The target is a thioredoxin family protein from Streptococcus equi.

Target sequence: MTAKQATTSTRSVTSRDHSYRTCVQSLTKASLEEINSQSSEDRFYLLYVGRESCPFCRDFCPRLADAIQVTKAKVYYLDTEHKSKALHEFADRFHIHSIPKLLVLRQGRLIKAFDNTNTDDKALISFLEAYQNDSTSATS

Starting minibinder: QLNFDYDNLTEEQFEEAFQDFRRIFGDEFLKLGIKDYDPDEPLSDDELRRIFRENLGSAVRIYRRYLRNQ

A model of the two together, with the target as the first chain:
């Protein structure tokens, strides 16, 4: 006699809060220590900065996740839900006035930030393509 | 889609969109900072405009979703 789990009856997606948690699974969550160490290397480091409680992040992150699936870009995630002095210092250093942000870091410097005035999904795909896989040249 | 509209916004159209957005969603919706906001020192309208402009793509998508649900 085999007992069946009832967990399969949950339709996972209401389009809002579950969508964000699903989207961030396409990213690699990173601590500030990891970010500071890895973004100091001589390679492009793609970083999404956001939090689930931000309505703009809940709109942006699904689009980012879709672009990641298309491009296979490696994008790290700095979760800003838990505020700390280190997080505030990071924001000051890179002049992060608002979220969401998608940043390209290299050798401890901000190379480029994605322009979120554009709603064209091709712009996001193009941005990820420009800064993934082959970071031998500076862009821009 | 929306690229067309953003490329053609006059300053007056931008201001109207900004004020409509804040009227519908409230200024709290534009508190997108990493740091906690000081309740005794509200963001200026210029700061709110900057935040709205920097995130205009998402703002328009949020607004359109709101309209679909009316």
């Amino acid at each position: 006699m085999t007992a069946k789990q009832a967990t399969t009856s949950t339709r996972s997606v209401t389009s809002r809060d579950h969508s964000y948690r699903t989207c961030v699974q396409s990213l690699t969550k990173a601590s500030l220590e990891e970010i500071n160490s890895q973004s100091s290397e001589d390679r492009f480091y793609l970083l999404y900065v956001g939090r689930e409680s931000c309505p703009f992040c809940r709109d942006f992150c699904p689009r980012l996740a879709d672009a990641i699936q298309v491009t296979k870009a490696k994008v790290y995630y700095l979760d800003t839900e838990h505020k700390s002095k280190a997080l505030h210092e990071f924001a000051d250093r890179f002049h992060i006035h608002s979220i969401p942000k998608l940043l390209v870091l290299r050798q401890g410097r901000l190379i480029k930030a994605f322009d979120n005035t554009n709603t064209d999904d091709k712009a996001l795909i193009s941005f990820l393509e420009a800064y993934q896989n082959d970071s031998t040249s500076a862009t821009s | 889609q929306l690229n067309f509209d953003y490329d053609n916004l006059t300053e007056e159209q931008f201001e109207e969109a900004f004020q409509d957005f804040r009227r519908i969603f409230g200024d709290e919706f534009l508190k997108l900072g990493i740091k906690d906001y000081d309740p005794d020192e509200p963001l200026s309208d210029d700061e709110l405009r900057r935040i709205f402009r920097e995130n205009l793509g998402s703002a328009v998508r949020i607004y359109r979703r709101y309209l679909r649900n009316q």

All structures and binding outcomes here are computed predictions, untested by experiment.

The first round applies Gln1Pro/Asp20Glu/Arg61His to the starting binder. Of these residues only Arg61 touches the target, forming a salt bridge with its Asp59 and lying against its Arg63 and Thr119. Predicted binding is improved, and this design becomes the reference, the best so far and the basis for further swaps. His61 hydrogen-bonds to Asp59 and may ease repulsion from Arg63, though its effect is not isolated.

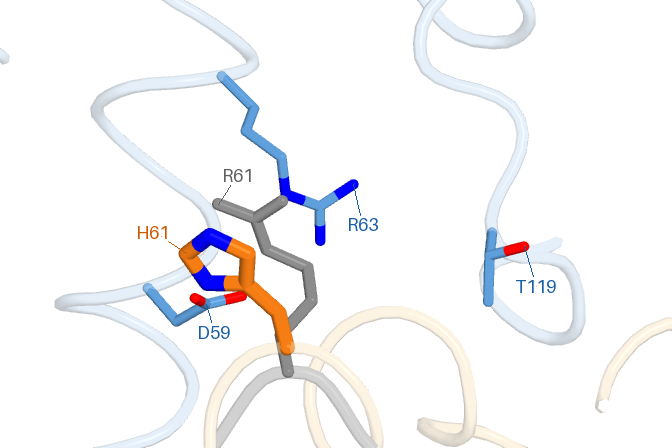
Arg61His beside target Asp59, Arg63 and Thr119, with the old side chain gray, the new one orange and target residues blue. Each close-up shows one of several predicted models, with close polar atoms joined by dashes; the text counts only contacts that most of the models share.

Asp7Leu/Asn55Ser/Ile62Val alters a hydrogen-bond partner of target Thr119 and, at 55 and 62, residues resting on target Phe56. The modelled interaction gets much weaker. Leu7 meets target Thr117, and the smaller Ser55 and Val62 still reach Phe56, but binder Leu30 leaves that ring and binder Lys35 loses its salt bridge to target Asp92. Looser packing may contribute.

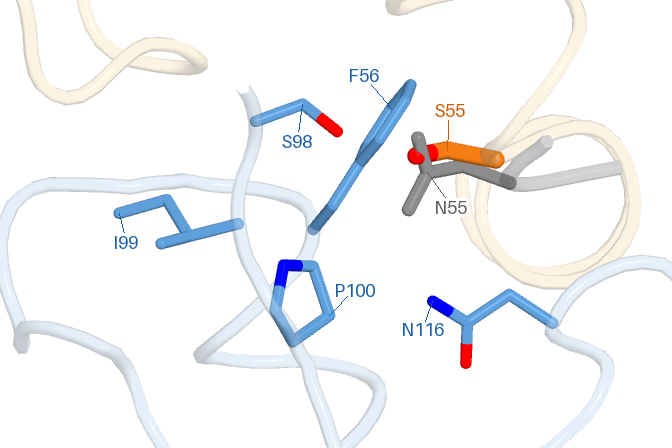
Asn55Ser among target Phe56, Ser98, Ile99 and Asn116.

Leu32Lys replaces a leucine that touches target Phe56 and Ser98 and pairs its backbone with target Ile99. The variant is predicted to bind more tightly and becomes the reference. Lys32 lies against target Pro55, binder Gly33 takes over the Ile99 pairing, and the binder backbone at 32, 34 and 35 hydrogen-bonds to target Arg51. The lysine forms no salt bridge, so the gain probably comes from this shift in backbone register.

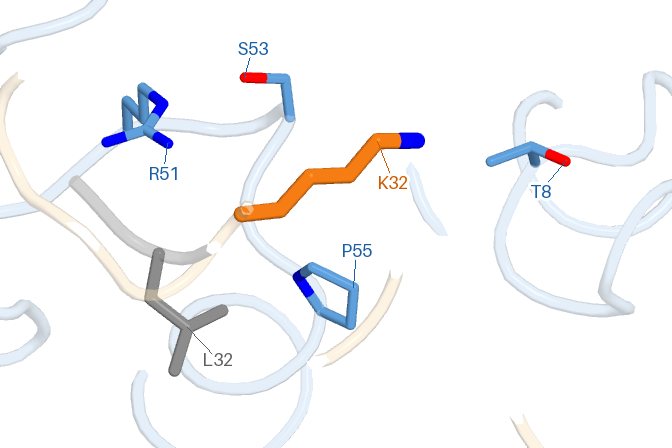
Leu32Lys near target Arg51, Ser53 and Pro55, with the old binder laid onto the new pose.

In Leu30Phe/His61Asn, the outgoing leucine contacts target Phe56, while the histidine now hydrogen-bonds to target Arg63 and Thr119. The pair is expected to reduce affinity. Asn61 bonds to target Asp59 instead, and Phe30 only grazes Phe56 despite its size. Either change could be responsible.

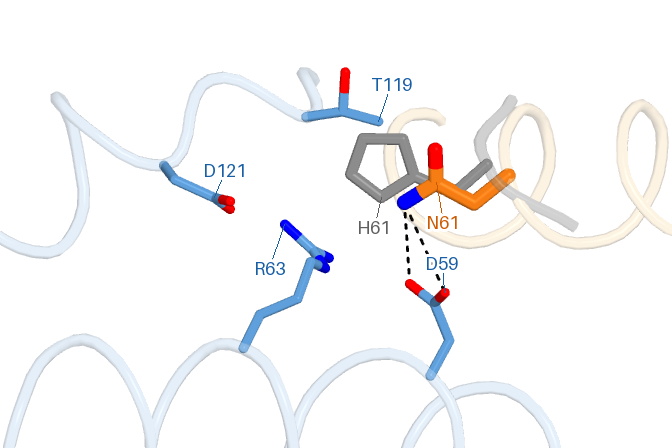
His61Asn with target Asp59, Arg63 and Thr119.

Next comes Lys32Thr/Val60Leu, at residues touching target Pro55 and Thr119, respectively. Predicted binding is sharply reduced. Leu60 keeps its contact, but Thr32 takes the Ile99 pairing back from Gly33, and binder residues 34 and 35 lose their bonds to target Arg51. The return to the old register is a likely cause.

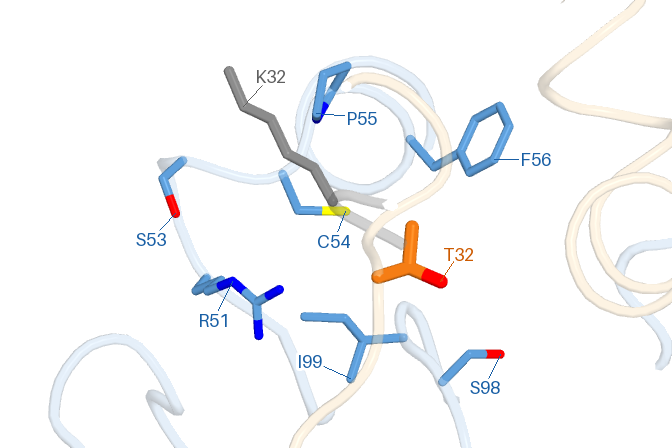
Lys32Thr among target Arg51, Cys54, Pro55, Phe56 and Ile99.

Gly26Gln adds a side chain at a binder loop position with no lasting target contact. The design is predicted to bind far more weakly. Gln26 finds no partner either, yet binder Lys32 leaves target Pro55, and Lys35 loses its contacts with target His97 and Ile99. Glycine may permit a turn that positions the following helix.

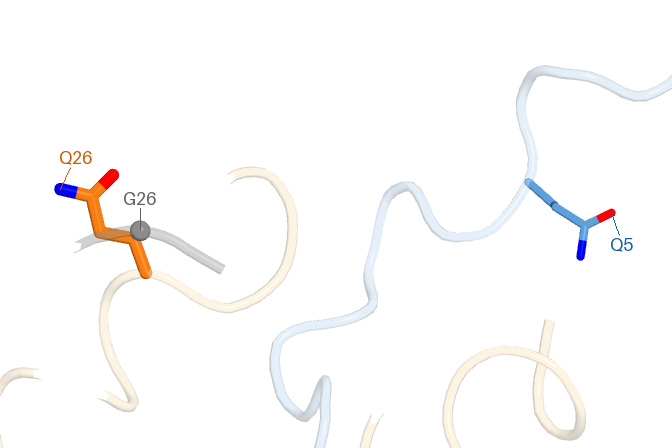
Gly26Gln with target Gln5.

Phe21Leu/Lys32Tyr changes residues that lean on target Phe56 and Pro55, respectively, and is expected to hurt considerably. Leu21 falls out of contact. Tyr32 spreads over target Ser53, Cys54 and Pro55 but displaces Gly33 as the partner of Ile99, again suggesting that register matters more than added packing.

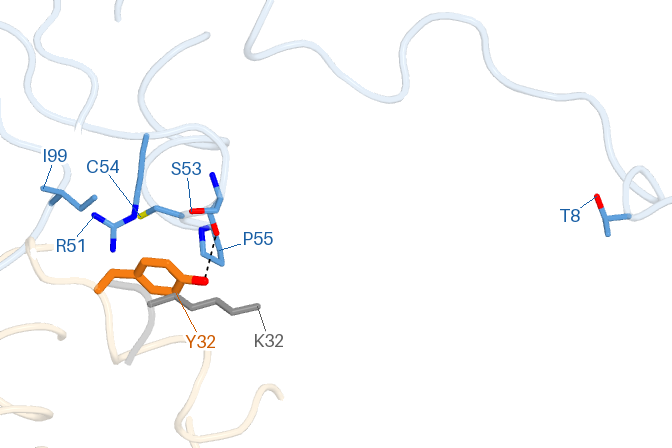
Lys32Tyr against target Ser53, Cys54, Pro55 and Ile99.

The following round, Phe29Asp/Leu30Tyr/Glu54Val, replaces hydrophobic neighbors of target Phe56 and a glutamate hydrogen-bonded to target Ser98. A large loss of affinity is predicted. Tyr30 stays on Phe56, but Asp29 reaches only target Pro55, and Val54 merely brushes the surface. Uncovering the ring and losing the hydrogen bond may both be costly.

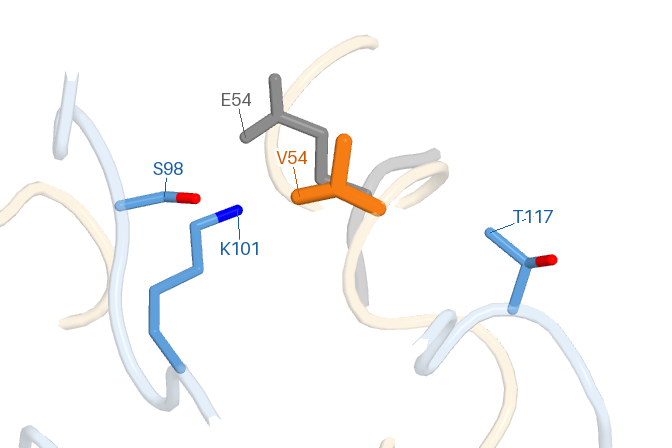
Glu54Val near target Ser98, Lys101 and Thr117.

Asn55Met puts a longer, nonpolar side chain in place of one touching target Phe56. Predicted binding is essentially unchanged, so the reference stays. Met55 also reaches target Ser98, Ile99 and Pro100, but binder Ser58 loses its hold on target Asp59, perhaps cancelling the gain.

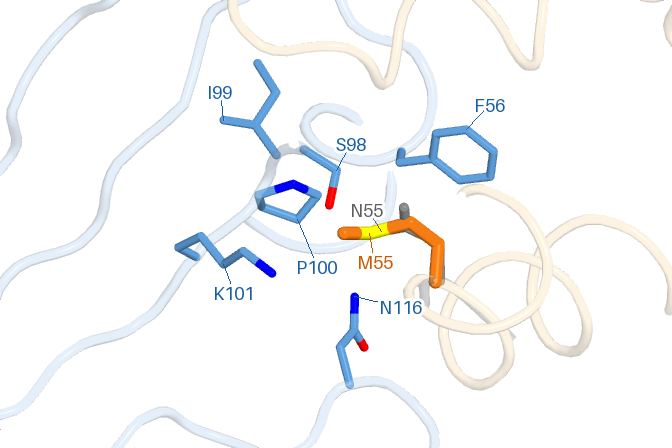
Asn55Met among target Phe56, Ser98, Ile99 and Pro100.

Arg65Tyr removes a positive charge lying near target Arg16. The modelled interaction is about as strong as before. Tyr65 has no persistent partner, and any repulsion it relieves was probably minor.

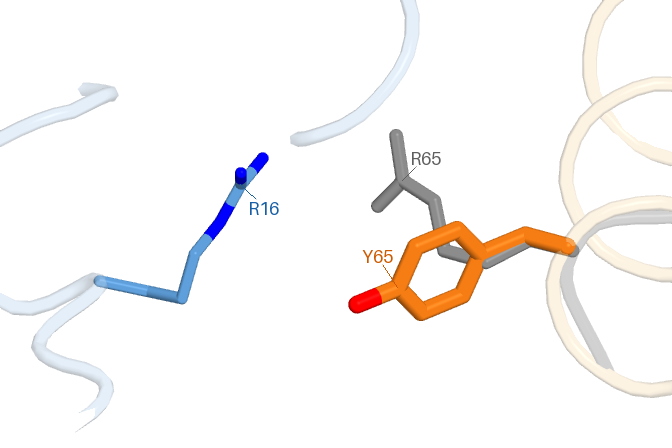
Arg65Tyr with target Arg16.

Arg65Glu reverses that same charge near target Arg16. This too is expected to make little difference, and Arg65 is retained. Glu65 forms no stable salt bridge, possibly because water competes well for charges at the edge of an interface.

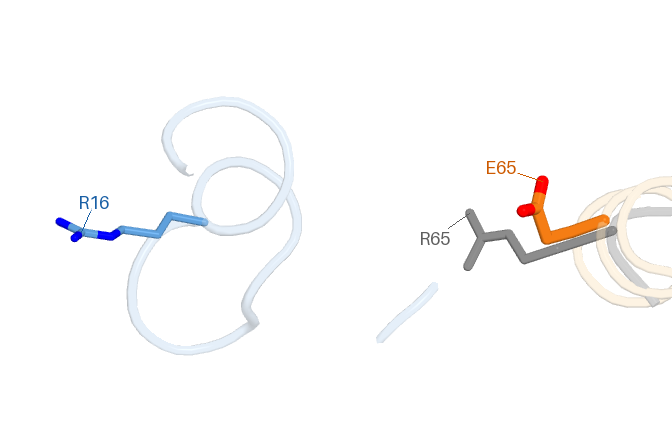
Arg65Glu with target Arg16.

Glu28Asp/Lys32Tyr combines a position away from the target with the lysine on target Pro55. The modelled interaction gets weaker. Asp28 remains out of contact, while Tyr32 touches target Cys54 and Pro55 and pairs with Ile99. Binder residues 34 and 35 lose their bonds to target Arg51, which points once more to register.

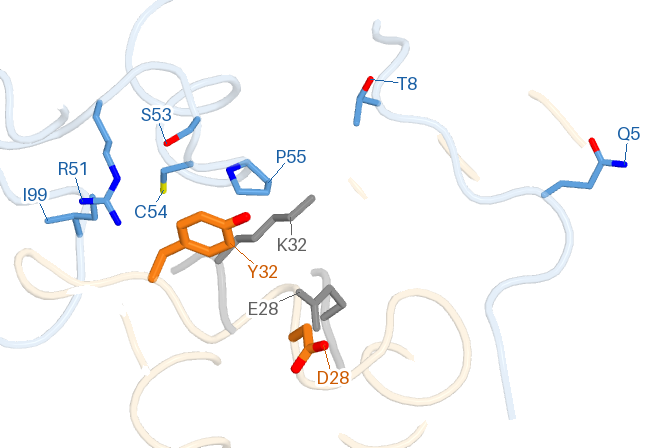
Glu28Asp/Lys32Tyr with target Arg51, Cys54, Pro55 and Ile99.

Phe29Glu/Glu54Leu/Ile62Phe exchanges the residues at 29 and 62 that flank target Phe56, along with the hydrogen-bond partner of target Ser98. Predicted binding is reduced. Glu29 gains a salt bridge to target Arg58 but leaves Phe56, Leu54 scarcely meets the target, and Phe62 adds contact with its Pro55. The new contacts apparently fail to repay the losses.

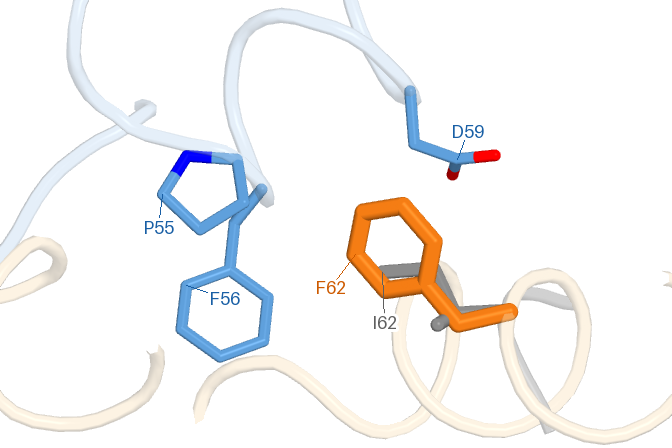
Ile62Phe beside target Pro55, Phe56 and Asp59.

Asp27Asn/Gly33Asn/Glu54Tyr involves a noncontacting aspartate, the glycine paired with target Ile99 and the glutamate bonded to target Ser98. Together they are expected to reduce affinity greatly. The binder shifts on the target, and none of the new residues makes a lasting contact. Position 33 may have no room for a side chain, although the swap at 54 could also be to blame.

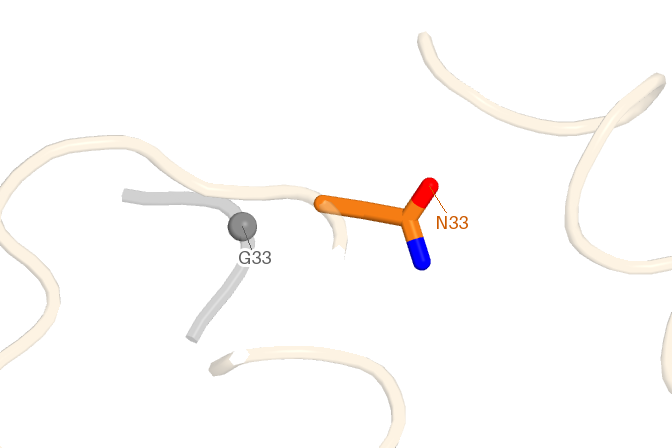
Gly33Asn, with the old binder laid onto the new pose and no target residue near enough to draw.

Ile34Gly/Lys35Phe changes adjacent loop residues whose backbones bond to target Arg51, with the lysine also lying against target Thr80, Ala91, Ile96 and Ile99. The swaps are expected to enhance affinity, and both enter the reference. Phe35 keeps those contacts and adds packing against target Leu87 and His97, while binder Arg50 gains a hydrogen bond to His97. An aromatic ring plausibly suits this largely nonpolar pocket better than lysine, and Gly34 may help it settle, but neither is tested alone.

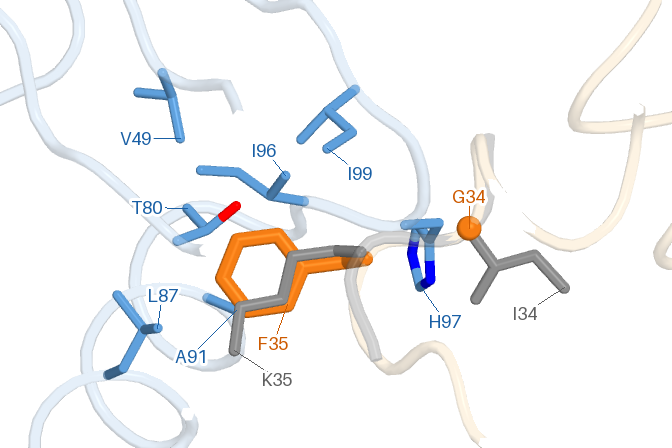
Ile34Gly/Lys35Phe among target Thr80, Leu87, Ala91, Ile96 and Ile99.

In Lys32Arg/Ile51Tyr/Ser58Lys, the old lysine touches target Pro55, the isoleucine makes only glancing contact, and the serine hydrogen-bonds to target Asp59, Arg63 and Asn116. The result is predicted to bind more weakly. Arg32 preserves the lysine's contacts and Tyr51 meets target Ser98. Lys58 reaches target Phe60 and Pro100 but gives up Asp59 and Arg63, so a poorly placed positive charge is one possible cause.

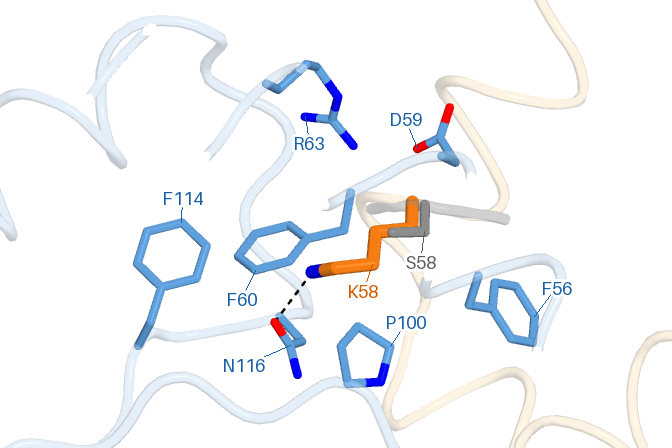
Ser58Lys among target Phe56, Asp59, Phe60, Arg63 and Pro100.

Lys32Gln/Arg53Met/Arg65His replaces the lysine on target Pro55, an arginine grazing target Thr117 and another now salt-bridged to target Asp59. Predicted affinity holds about level, and the swaps are not kept. His65 loses the bridge, while Gln32 reproduces the lysine's contacts, suggesting that position 32 needs no charge.

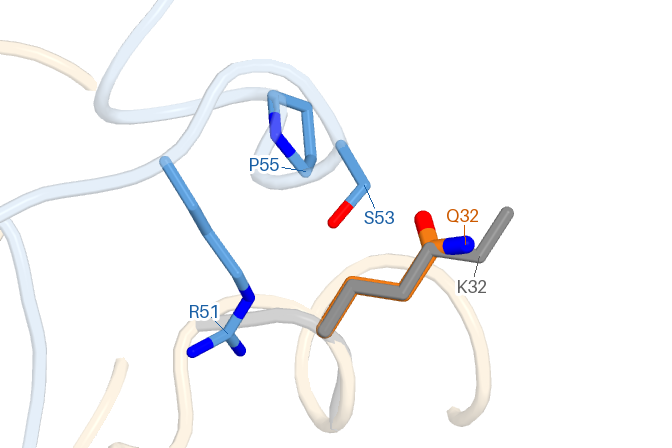
Lys32Gln near target Arg51, Ser53 and Pro55.

Phe21Leu/Asn55Ser/Ser58Glu alters residues that all touch target Phe56. It is expected neither to help nor to hurt appreciably, and the reference stands. Leu21 loses contact and Ser55 drops a bond to target Asn116. Glu58 forms a salt bridge with target Arg63 but also approaches the like-charged Asp59, so gains and losses may balance.

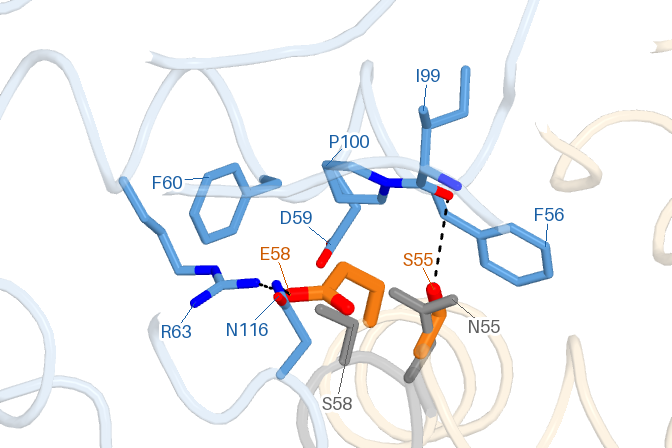
Asn55Ser/Ser58Glu with target Phe56, Asp59, Arg63 and Asn116.

Phe29Leu trims a side chain covering target Pro55 and Phe56. Predicted binding is about the same, and Phe29 stays. Leu29 reaches both residues, implying that nonpolar contact suffices here without an aromatic ring.

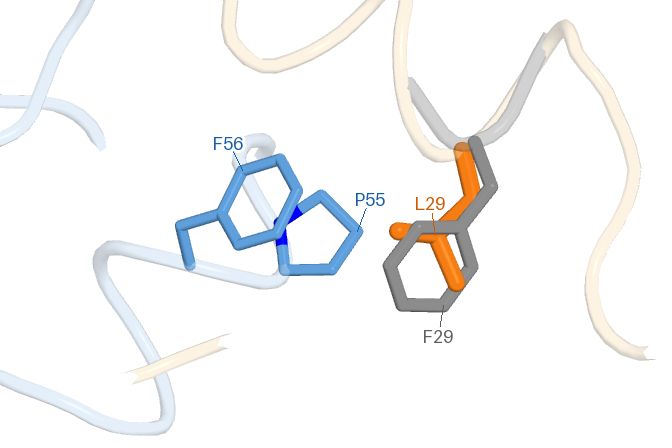
Phe29Leu against target Pro55 and Phe56.

The best design overall carries Gln1Pro/Asp20Glu/Leu32Lys/Ile34Gly/Lys35Phe/Arg61His. It is predicted to bind far more tightly than the starting binder, and its interface is modelled with confidence.

Final sequence: PLNFDYDNLTEEQFEEAFQEFRRIFGDEFLKKGGFDYDPDEPLSDDELRRIFRENLGSAVHIYRRYLRNQ

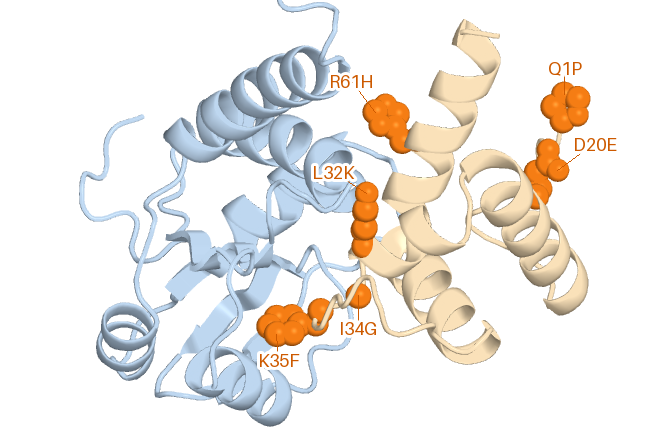
The final complex, with the target pale blue, the binder pale orange and side chains that differ from the start as orange spheres.

The predictions favor a binder whose residues 32 to 35 lay their backbone along target Arg51, His97 and Ile99, with Gly33 as the partner of Ile99. Lysine at 32 supports this register, and glutamine appears to serve too, whereas leucine, threonine and tyrosine take the pairing themselves and accompany weaker predicted binding. Gly34 with Phe35 is the preferred combination for the pocket lined by target Leu87, Ala91 and Ile96. Binder Gly26 is worth keeping even though it makes no contact.

Around target Pro55 and Phe56, the models favor nonpolar cover from binder positions 29, 30 and 62. Phenylalanine or leucine suits 29, while acidic residues there appear only in combinations predicted to bind more weakly. The same caution applies to replacing Glu54, the partner of target Ser98, with a hydrophobic or aromatic residue.

Facing target Asp59 and Arg63, the predictions lean toward hydrogen-bonding side chains such as binder Ser58 and His61 over lysine at 58 or arginine at 61, though this evidence comes from combined swaps. Binder position 55 accepts asparagine or methionine, and position 65 tolerates either charge or none.